Designing a minibinder for the Clp protease ATP-binding subunit

The target is the ATP-dependent Clp protease ATP-binding subunit from Actinomycetes, possibly a single domain of it.

Target sequence: MFERFTSEARQAVKLAQQNARRLNHHLVGTEHVLLGLLDQPESDSAEILGRHGLDHDRASRAVMDLVPRTPKDALDAEALESIGIDLSAIRDRVEAAFGPGALDRPPQRGHRGGLISGRHIPFSPRAKKALELSLREAVALKHGYIGDGHILLGVLREGQGLGSRVLADAEIDTEAVRREVVLRLGTRRKAG

Starting binder: PSAELIRLARKQFGNIPETEVTAYVVTMLLQDPEEEHNRLYADDPDARQLKKLAMREFDRLFAQ

The predicted pose of the binder on its target:
């Protein structure tokens, strides 16, 4: 069967799972996808992001800073709401740690998809959307494959998850990153 | 996406909107190669059919 995903793309998703597990999070969000891309320092995604000032260490610290600075693993959503903090970014972190709808109802196990439920942490809705957008970026570019670069384009285009928040907080010029990724993917097609 | 793909995706993942089926398809295909999936779900023909239809839909979208 022809494989349309490059080894770097599959590895980015596998490493996203490992980052979520290492951080004891219960969902794989766009922040973990971003970390998985950065875990491959020789990849186009990591090289381009690194030239823009974002490496794995900086991104990992940013992900941990989006969780409360206390040693506790849980968010105090009631206290945050009392001071008027924007909960959209916090909701992504809570859903990444405790599952979709954690703020609205008790955490659930297994609902995310029974196909591969044993050792796999489910992807958040925003992370799934970013992965869909990687396909749409590859189709729009008329590429016959999905590589790590297309996954990075998908994260950029999704725009709403904690991965995008990490990029914004690091002041990454996302338009420049997009252009460099597209150029690099075009160079690989010509060399292939 | 075909009606059967949507039905099987909903059986597997819950009552998801039709507009989200592609996101689930791409995520599922990225997580597990077909050979490993078929081994894990040998006794679940709907899961195997879902994966097969997902691969067909992925190739249709990709071959534009």

Every structure and binding outcome here comes from computation, and none has been measured.

1. If F13Y/T27S is tested, it should come out about level with the starting design, which stays the incumbent. Binder position 13 makes no lasting contact either way. In helix 2, Thr27 rests against target Phe123, Lys128 and Leu131, while serine, a methyl group shorter, keeps only Phe123. New contacts with target Arg119 and His120 may compensate.

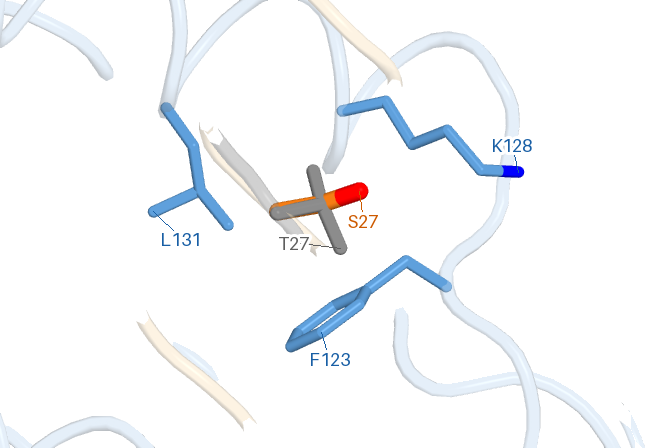
T27S with target Phe123, Lys128 and Leu131, showing the old side chain in gray, the new one in orange and target residues in blue. Dashes in these pictures mark polar contacts in a single prediction; the text follows the consensus of the predictions, so the two can differ.

2. The predicted effect of Q12M on binding is neutral, so the incumbent stays. Gln12, in binder helix 1, has no steady partner, and methionine only grazes target Arg112. A more hydrophobic side chain probably finds little to bury here.

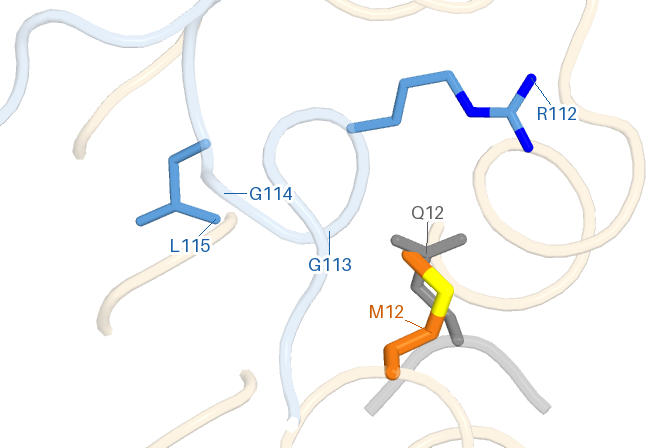
Q12M with target Arg112, Gly113, Gly114 and Leu115.

3. As far as binding goes, F13A/F62P is expected to be detrimental, and it is dropped. Binder position 13 remains off the interface. Phe62, in helix 4, nestles among target residues including Arg4, Leu135, Ala138, Val139, Tyr145 and Ile146, whereas proline just brushes Val139. Emptying this largely hydrophobic pocket is the likely cost, though the two mutations are not separated.

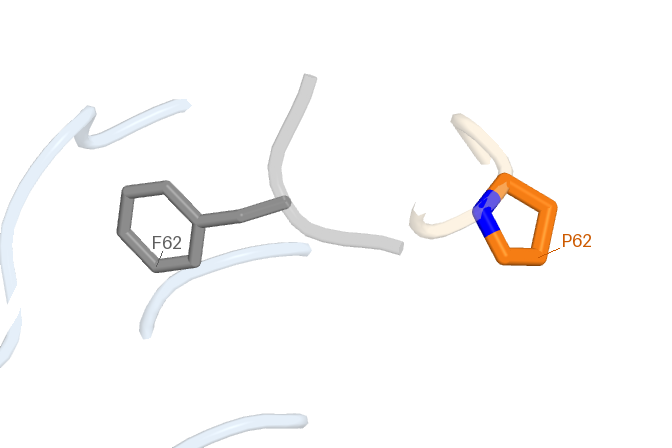
F62P, with the old binder laid onto the new pose and no target residue near enough to draw.

4. T22L should come out ahead of the incumbent, and it is carried forward. Both side chains lie against target Glu132 from binder helix 2, but leucine may better cover the glutamate's hydrocarbon stem. Among several changes elsewhere, binder Val26 reaches target Phe5, and the backbone of binder Asp32 gains a hydrogen bond to target Arg10.

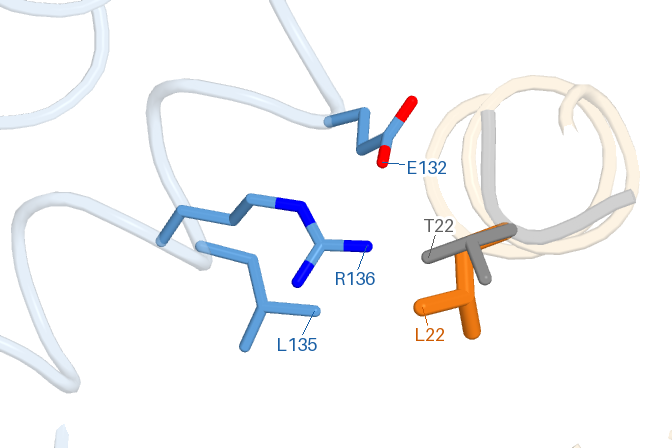
T22L with target Glu132, Leu135 and Arg136.

5. The modelled effect of L29I/L61V is neutral, and neither mutation is kept. At binder position 29, in helix 2, isoleucine preserves the packing against target Phe5 but loses the backbone hydrogen bond to Arg10. In helix 4, Leu61 only skims target Leu135 and Val139, while valine settles against Leu135. Both swaps conserve aliphatic character, which may be why they are tolerated.

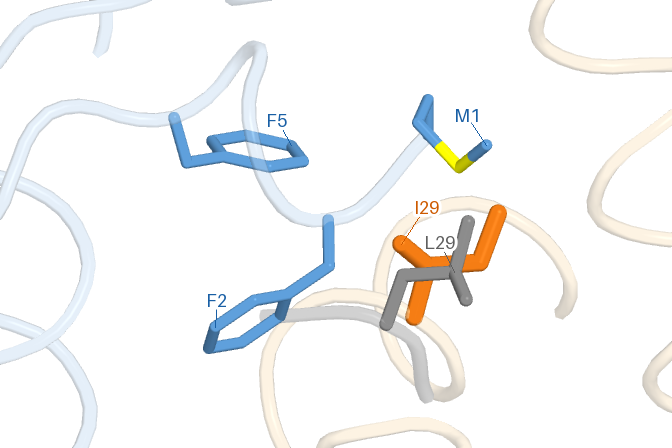
L29I with target Met1, Phe2 and Phe5.

6. For binding, L61E is predicted to be strongly detrimental, and it is rejected. The binder's glutamate keeps a faint contact with target Val139 and loses the one with Leu135, while binder Asp32 loses its bond to target Arg10. These small changes hardly explain so large a drop. Placing a charge beside a hydrophobic patch may be the real penalty.

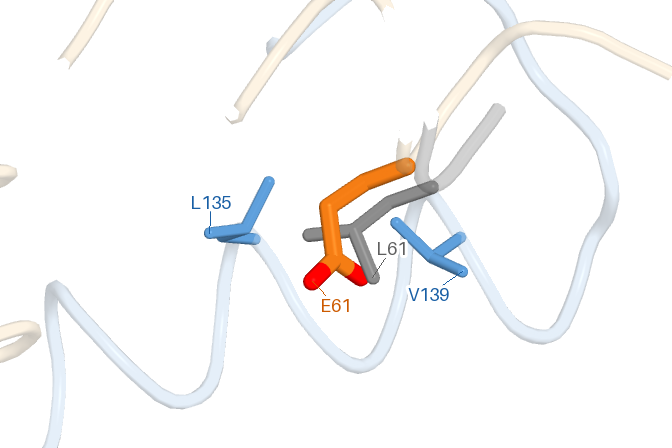
L61E with target Leu135 and Val139.

7. If tested, T27D/D59W should fall far behind the incumbent. Binder Thr27 sits against target Phe123, Lys128 and Leu131, and binder Asp59 touches target Met1 and forms a salt bridge with Arg4. The candidate cannot be placed reliably, so its contacts are unknown. Burying a charge at 27 and removing the salt bridge at 59 are both plausible causes.

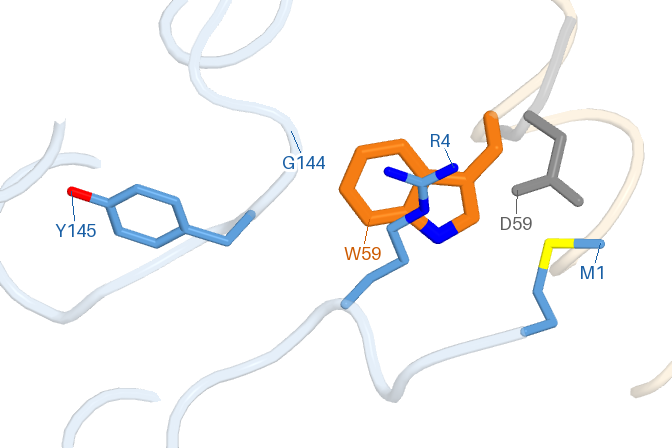
D59W, with the variant laid onto the earlier design's pose beside target Met1, Arg4, Gly144 and Tyr145.

8. The computed effect of A23K on binding is negative, so alanine stays. Ala23, in binder helix 2, fits against target Lys128 and Glu132. Lysine keeps both contacts and adds target Lys129, but this brings two positive charges together. Repulsion probably outweighs the extra packing.

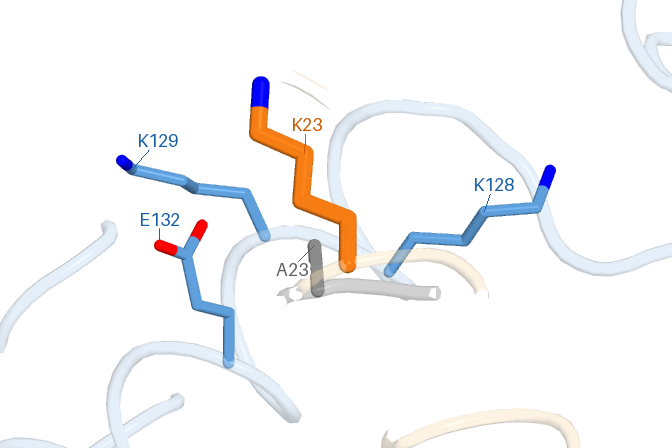
A23K with target Lys128, Lys129 and Glu132.

9. As far as predicted binding goes, D32H is neutral, and the incumbent holds. Asp32, in the loop after binder helix 2, hydrogen-bonds to target Arg10 through its backbone, whereas histidine makes only a glancing contact. That particular bond appears dispensable.

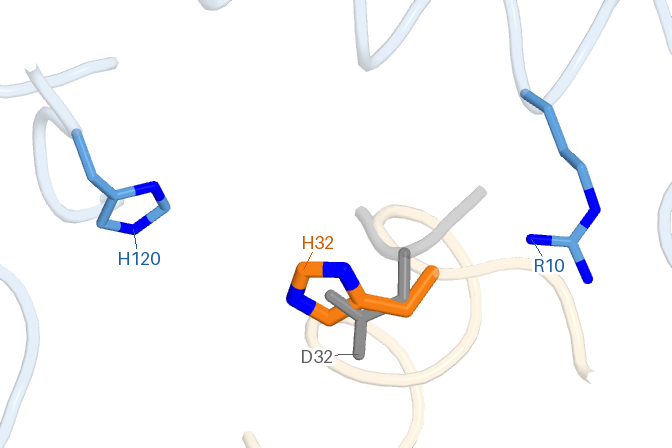
D32H with target Arg10 and His120.

10. F58I/D59Y should finish about level with the incumbent, and it is set aside. In binder helix 4, Ile58 retains phenylalanine's contacts with target Phe5 and Leu135 and adds Phe2. Binder Tyr59 gives up the salt bridge to target Arg4 but lies against Met1 and Phe2. Added nonpolar packing may offset the lost charge pair.

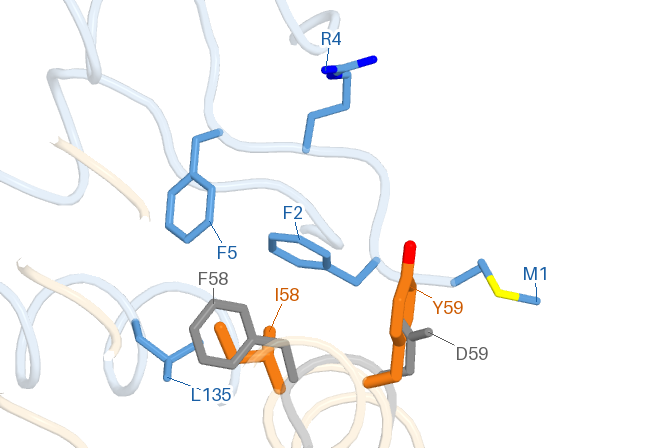
F58I/D59Y with target Met1, Phe2, Arg4, Phe5 and Leu135.

11. The expected effect of T19S/Y24H is neutral, so neither helix 2 mutation is adopted. Binder position 19 grazes target Glu132 with either side chain. His24 leans on target Lys128 as tyrosine does and adds a hydrogen bond, while binder Asp32 loses its bond to target Arg10. Surface hydrogen bonds compete with water, so the new one may be worth little.

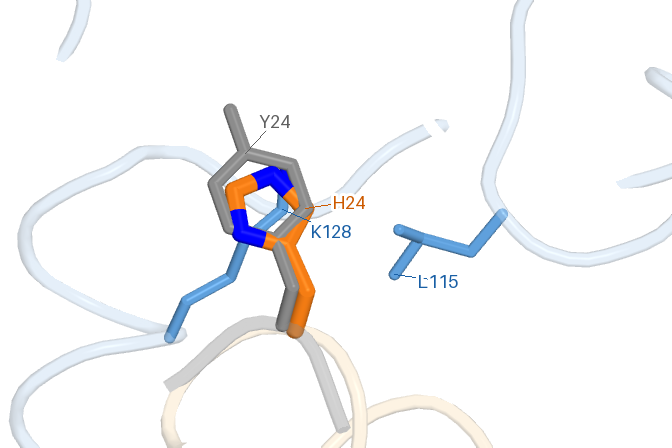
Y24H with target Leu115 and Lys128.

12. For binding the target, D32Y/F58V is predicted to be beneficial, and both mutations join T22L in the incumbent. Binder Tyr32 trades the backbone bond to target Arg10 for light contact with Arg10 and His120. Binder Val58 keeps target Leu135 but lets go of Phe5. The binder also repositions, bringing its Leu22, Pro33 and Phe62 against target Leu135, Arg10 and Tyr145, respectively. The gain may come from this new seating, and neither mutation can be credited alone.

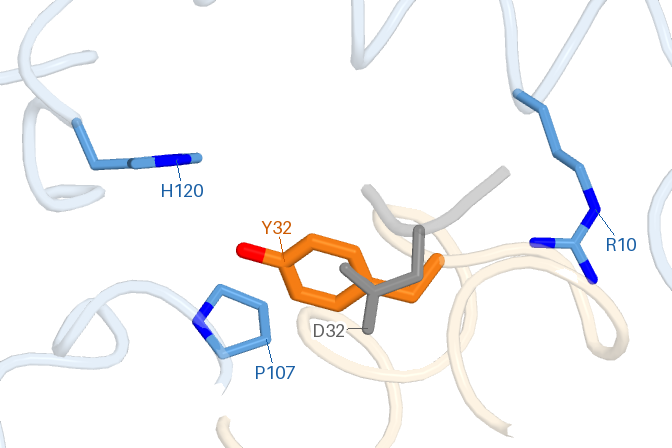
D32Y with target Arg10, Pro107 and His120.

13. If T19S is tested alone, it should roughly tie with the incumbent, which stays. Binder Thr19 now has no persistent contact, and serine just reaches target Glu132. Although the binder moves, this position seems too peripheral for a methyl group to matter.

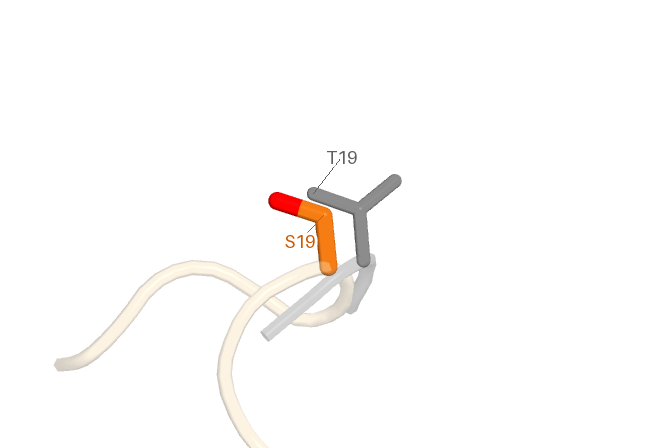
T19S, with no target residue near enough to draw.

14. The modelled effect of F62W is negative, so phenylalanine is retained. The binder's tryptophan keeps the same pocket partners, including target Leu135, Val139 and Ile146, and adds packing against His143 and a hydrogen bond to its backbone. The contacts alone do not explain the loss. The binder's position changes, suggesting that the larger ring fits at the expense of the overall seating.

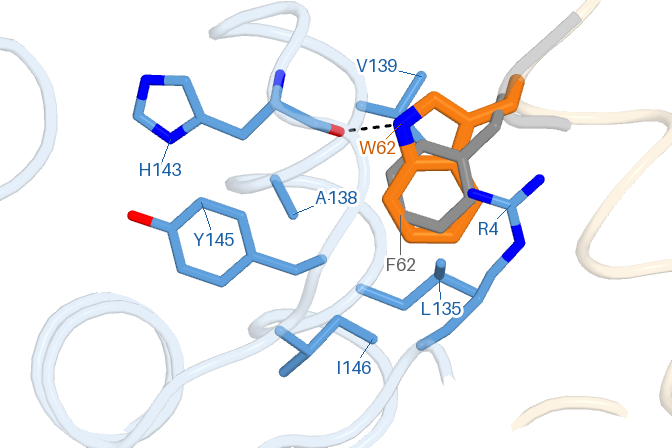
F62W with target Arg4, Leu135, Ala138, Val139, His143, Tyr145 and Ile146.

15. Where binding is concerned, Y24H/L29P is expected to be highly detrimental, and it is discarded. Binder His24 again hydrogen-bonds to target Lys128. Binder Pro29 loses leucine's hold on target Phe5 and Arg10, scarcely reaching Met1 and Phe2. The binder shifts, and its Val26 leaves target Leu131, Glu132 and Leu135. Since Y24H is tolerated in candidate 11, suspicion falls on proline, which lacks a backbone NH and may distort helix 2.

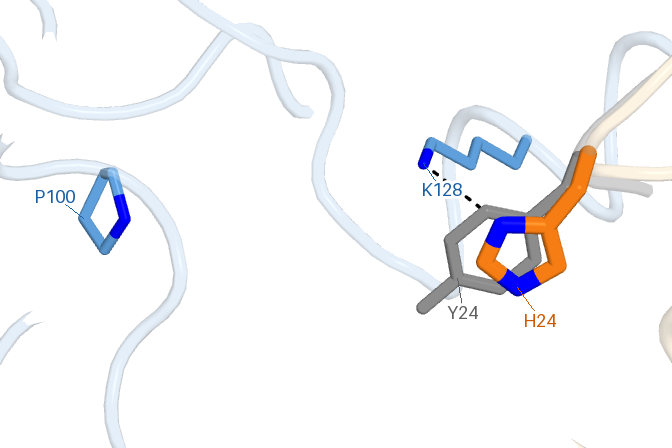
Y24H with target Pro100 and Lys128.

16. V26T/Q31E should come out about even with the incumbent, and it is not kept. In binder helix 2, Val26 contacts target Leu131, Glu132 and Leu135, while the more polar threonine retains only Glu132. Binder Glu31 stays against target Phe123, like glutamine, and adds a hydrogen bond to His120. The loss and gain may cancel as the binder resettles.

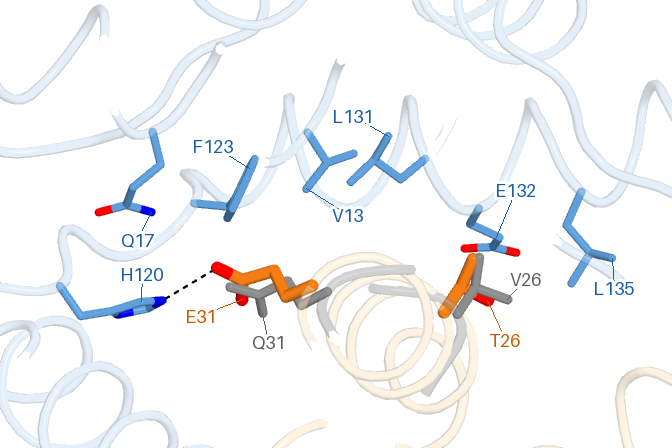
V26T/Q31E with target residues including His120, Phe123, Leu131, Glu132 and Leu135.

17. The predicted effect of Y41F/M55F is strongly negative, and the incumbent stands. In binder helix 3, Tyr41 has no stable contact, but phenylalanine meets target Leu115. In helix 4, Met55 lies against target Arg4, whereas phenylalanine goes to Met1 and Phe2. The binder moves, its helix 2 loses several contacts, and its Glu20 nears the like charge of target Glu132. Either mutation could be encouraging a poorer alignment.

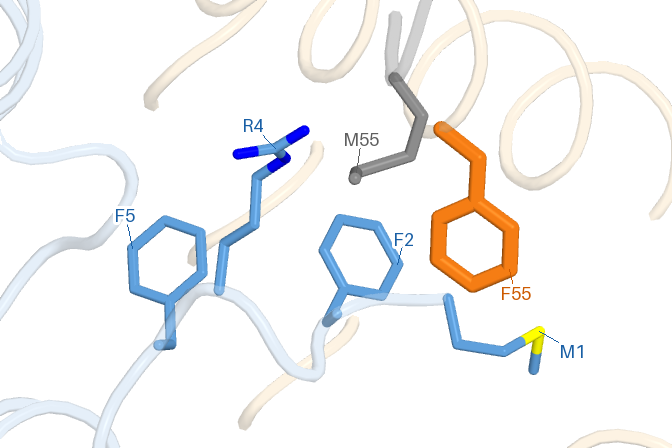
M55F with target Met1, Phe2, Arg4 and Phe5.

18. As far as computed binding goes, F13A/L29F is detrimental, and it is dropped. Binder position 13 still has no steady partner. Binder Phe29 exchanges leucine's contacts with target Phe5 and Arg10 for Met1 and Phe2, and in the altered pose binder Leu30 also loses its backbone bond to target Arg10. The ring may be too bulky, although F13A could also loosen the binder's own fold.

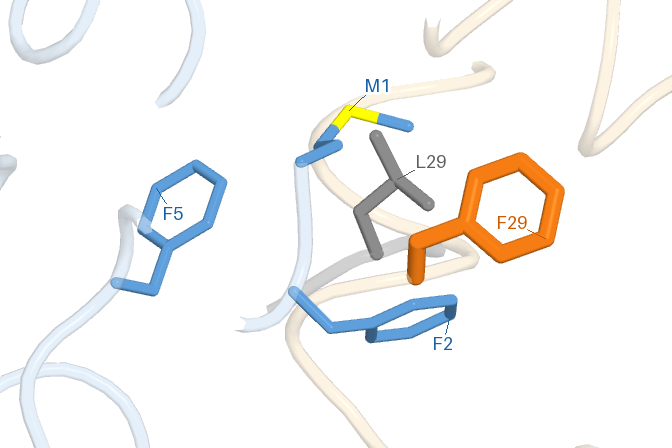
L29F with target Met1, Phe2 and Phe5.

The best design overall is candidate 12, which carries T22L/D32Y/F58V and is predicted to bind far better than the start, with a confidently modelled interface.

Final binder: PSAELIRLARKQFGNIPETEVLAYVVTMLLQYPEEEHNRLYADDPDARQLKKLAMREVDRLFAQ

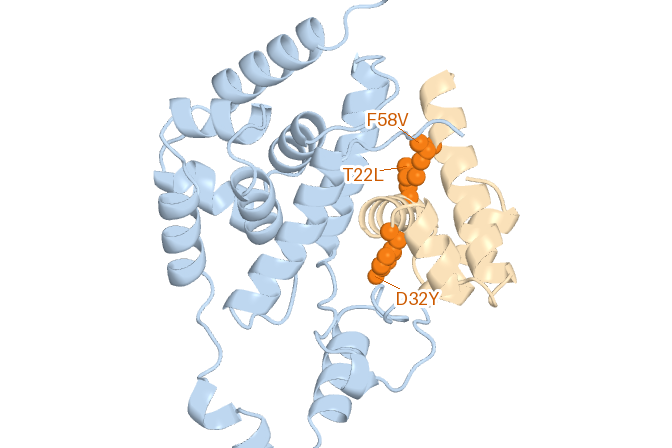
The whole final complex, with the target in pale blue, the binder in pale orange and the side chains of T22L/D32Y/F58V as orange spheres.

The predictions favor a binder that presents a largely nonpolar face from helices 2 and 4. On helix 2, that means leucine at 22 against target Glu132 and Leu135, a small residue at 23 beside target Lys128, and compact, uncharged side chains at 26 and 27 over target Leu131. Aliphatic residues at binder positions 29 and 30 cover target Phe5, and as leucines both offer backbone hydrogen bonds to Arg10.

On helix 4, the predictions favor phenylalanine at 62, ahead of tryptophan, for the pocket around target Leu135, Ala138, Val139 and Ile146. Binder Met55 and Asp59 engage target Arg4, though the salt bridge appears replaceable, and binder position 61 does best kept hydrophobic. Valine at 58 is favored in combination with tyrosine at loop position 32.

The predictions argue against a positive charge at binder position 23 and a negative one at 61. With less certainty, because the evidence comes from paired mutations, they also disfavor aspartate at 27, proline at 29 or 62, and phenylalanine at 29 or 55. Extra contacts alone do not reliably improve predicted binding, and side chains that keep both helices seated seem to matter more.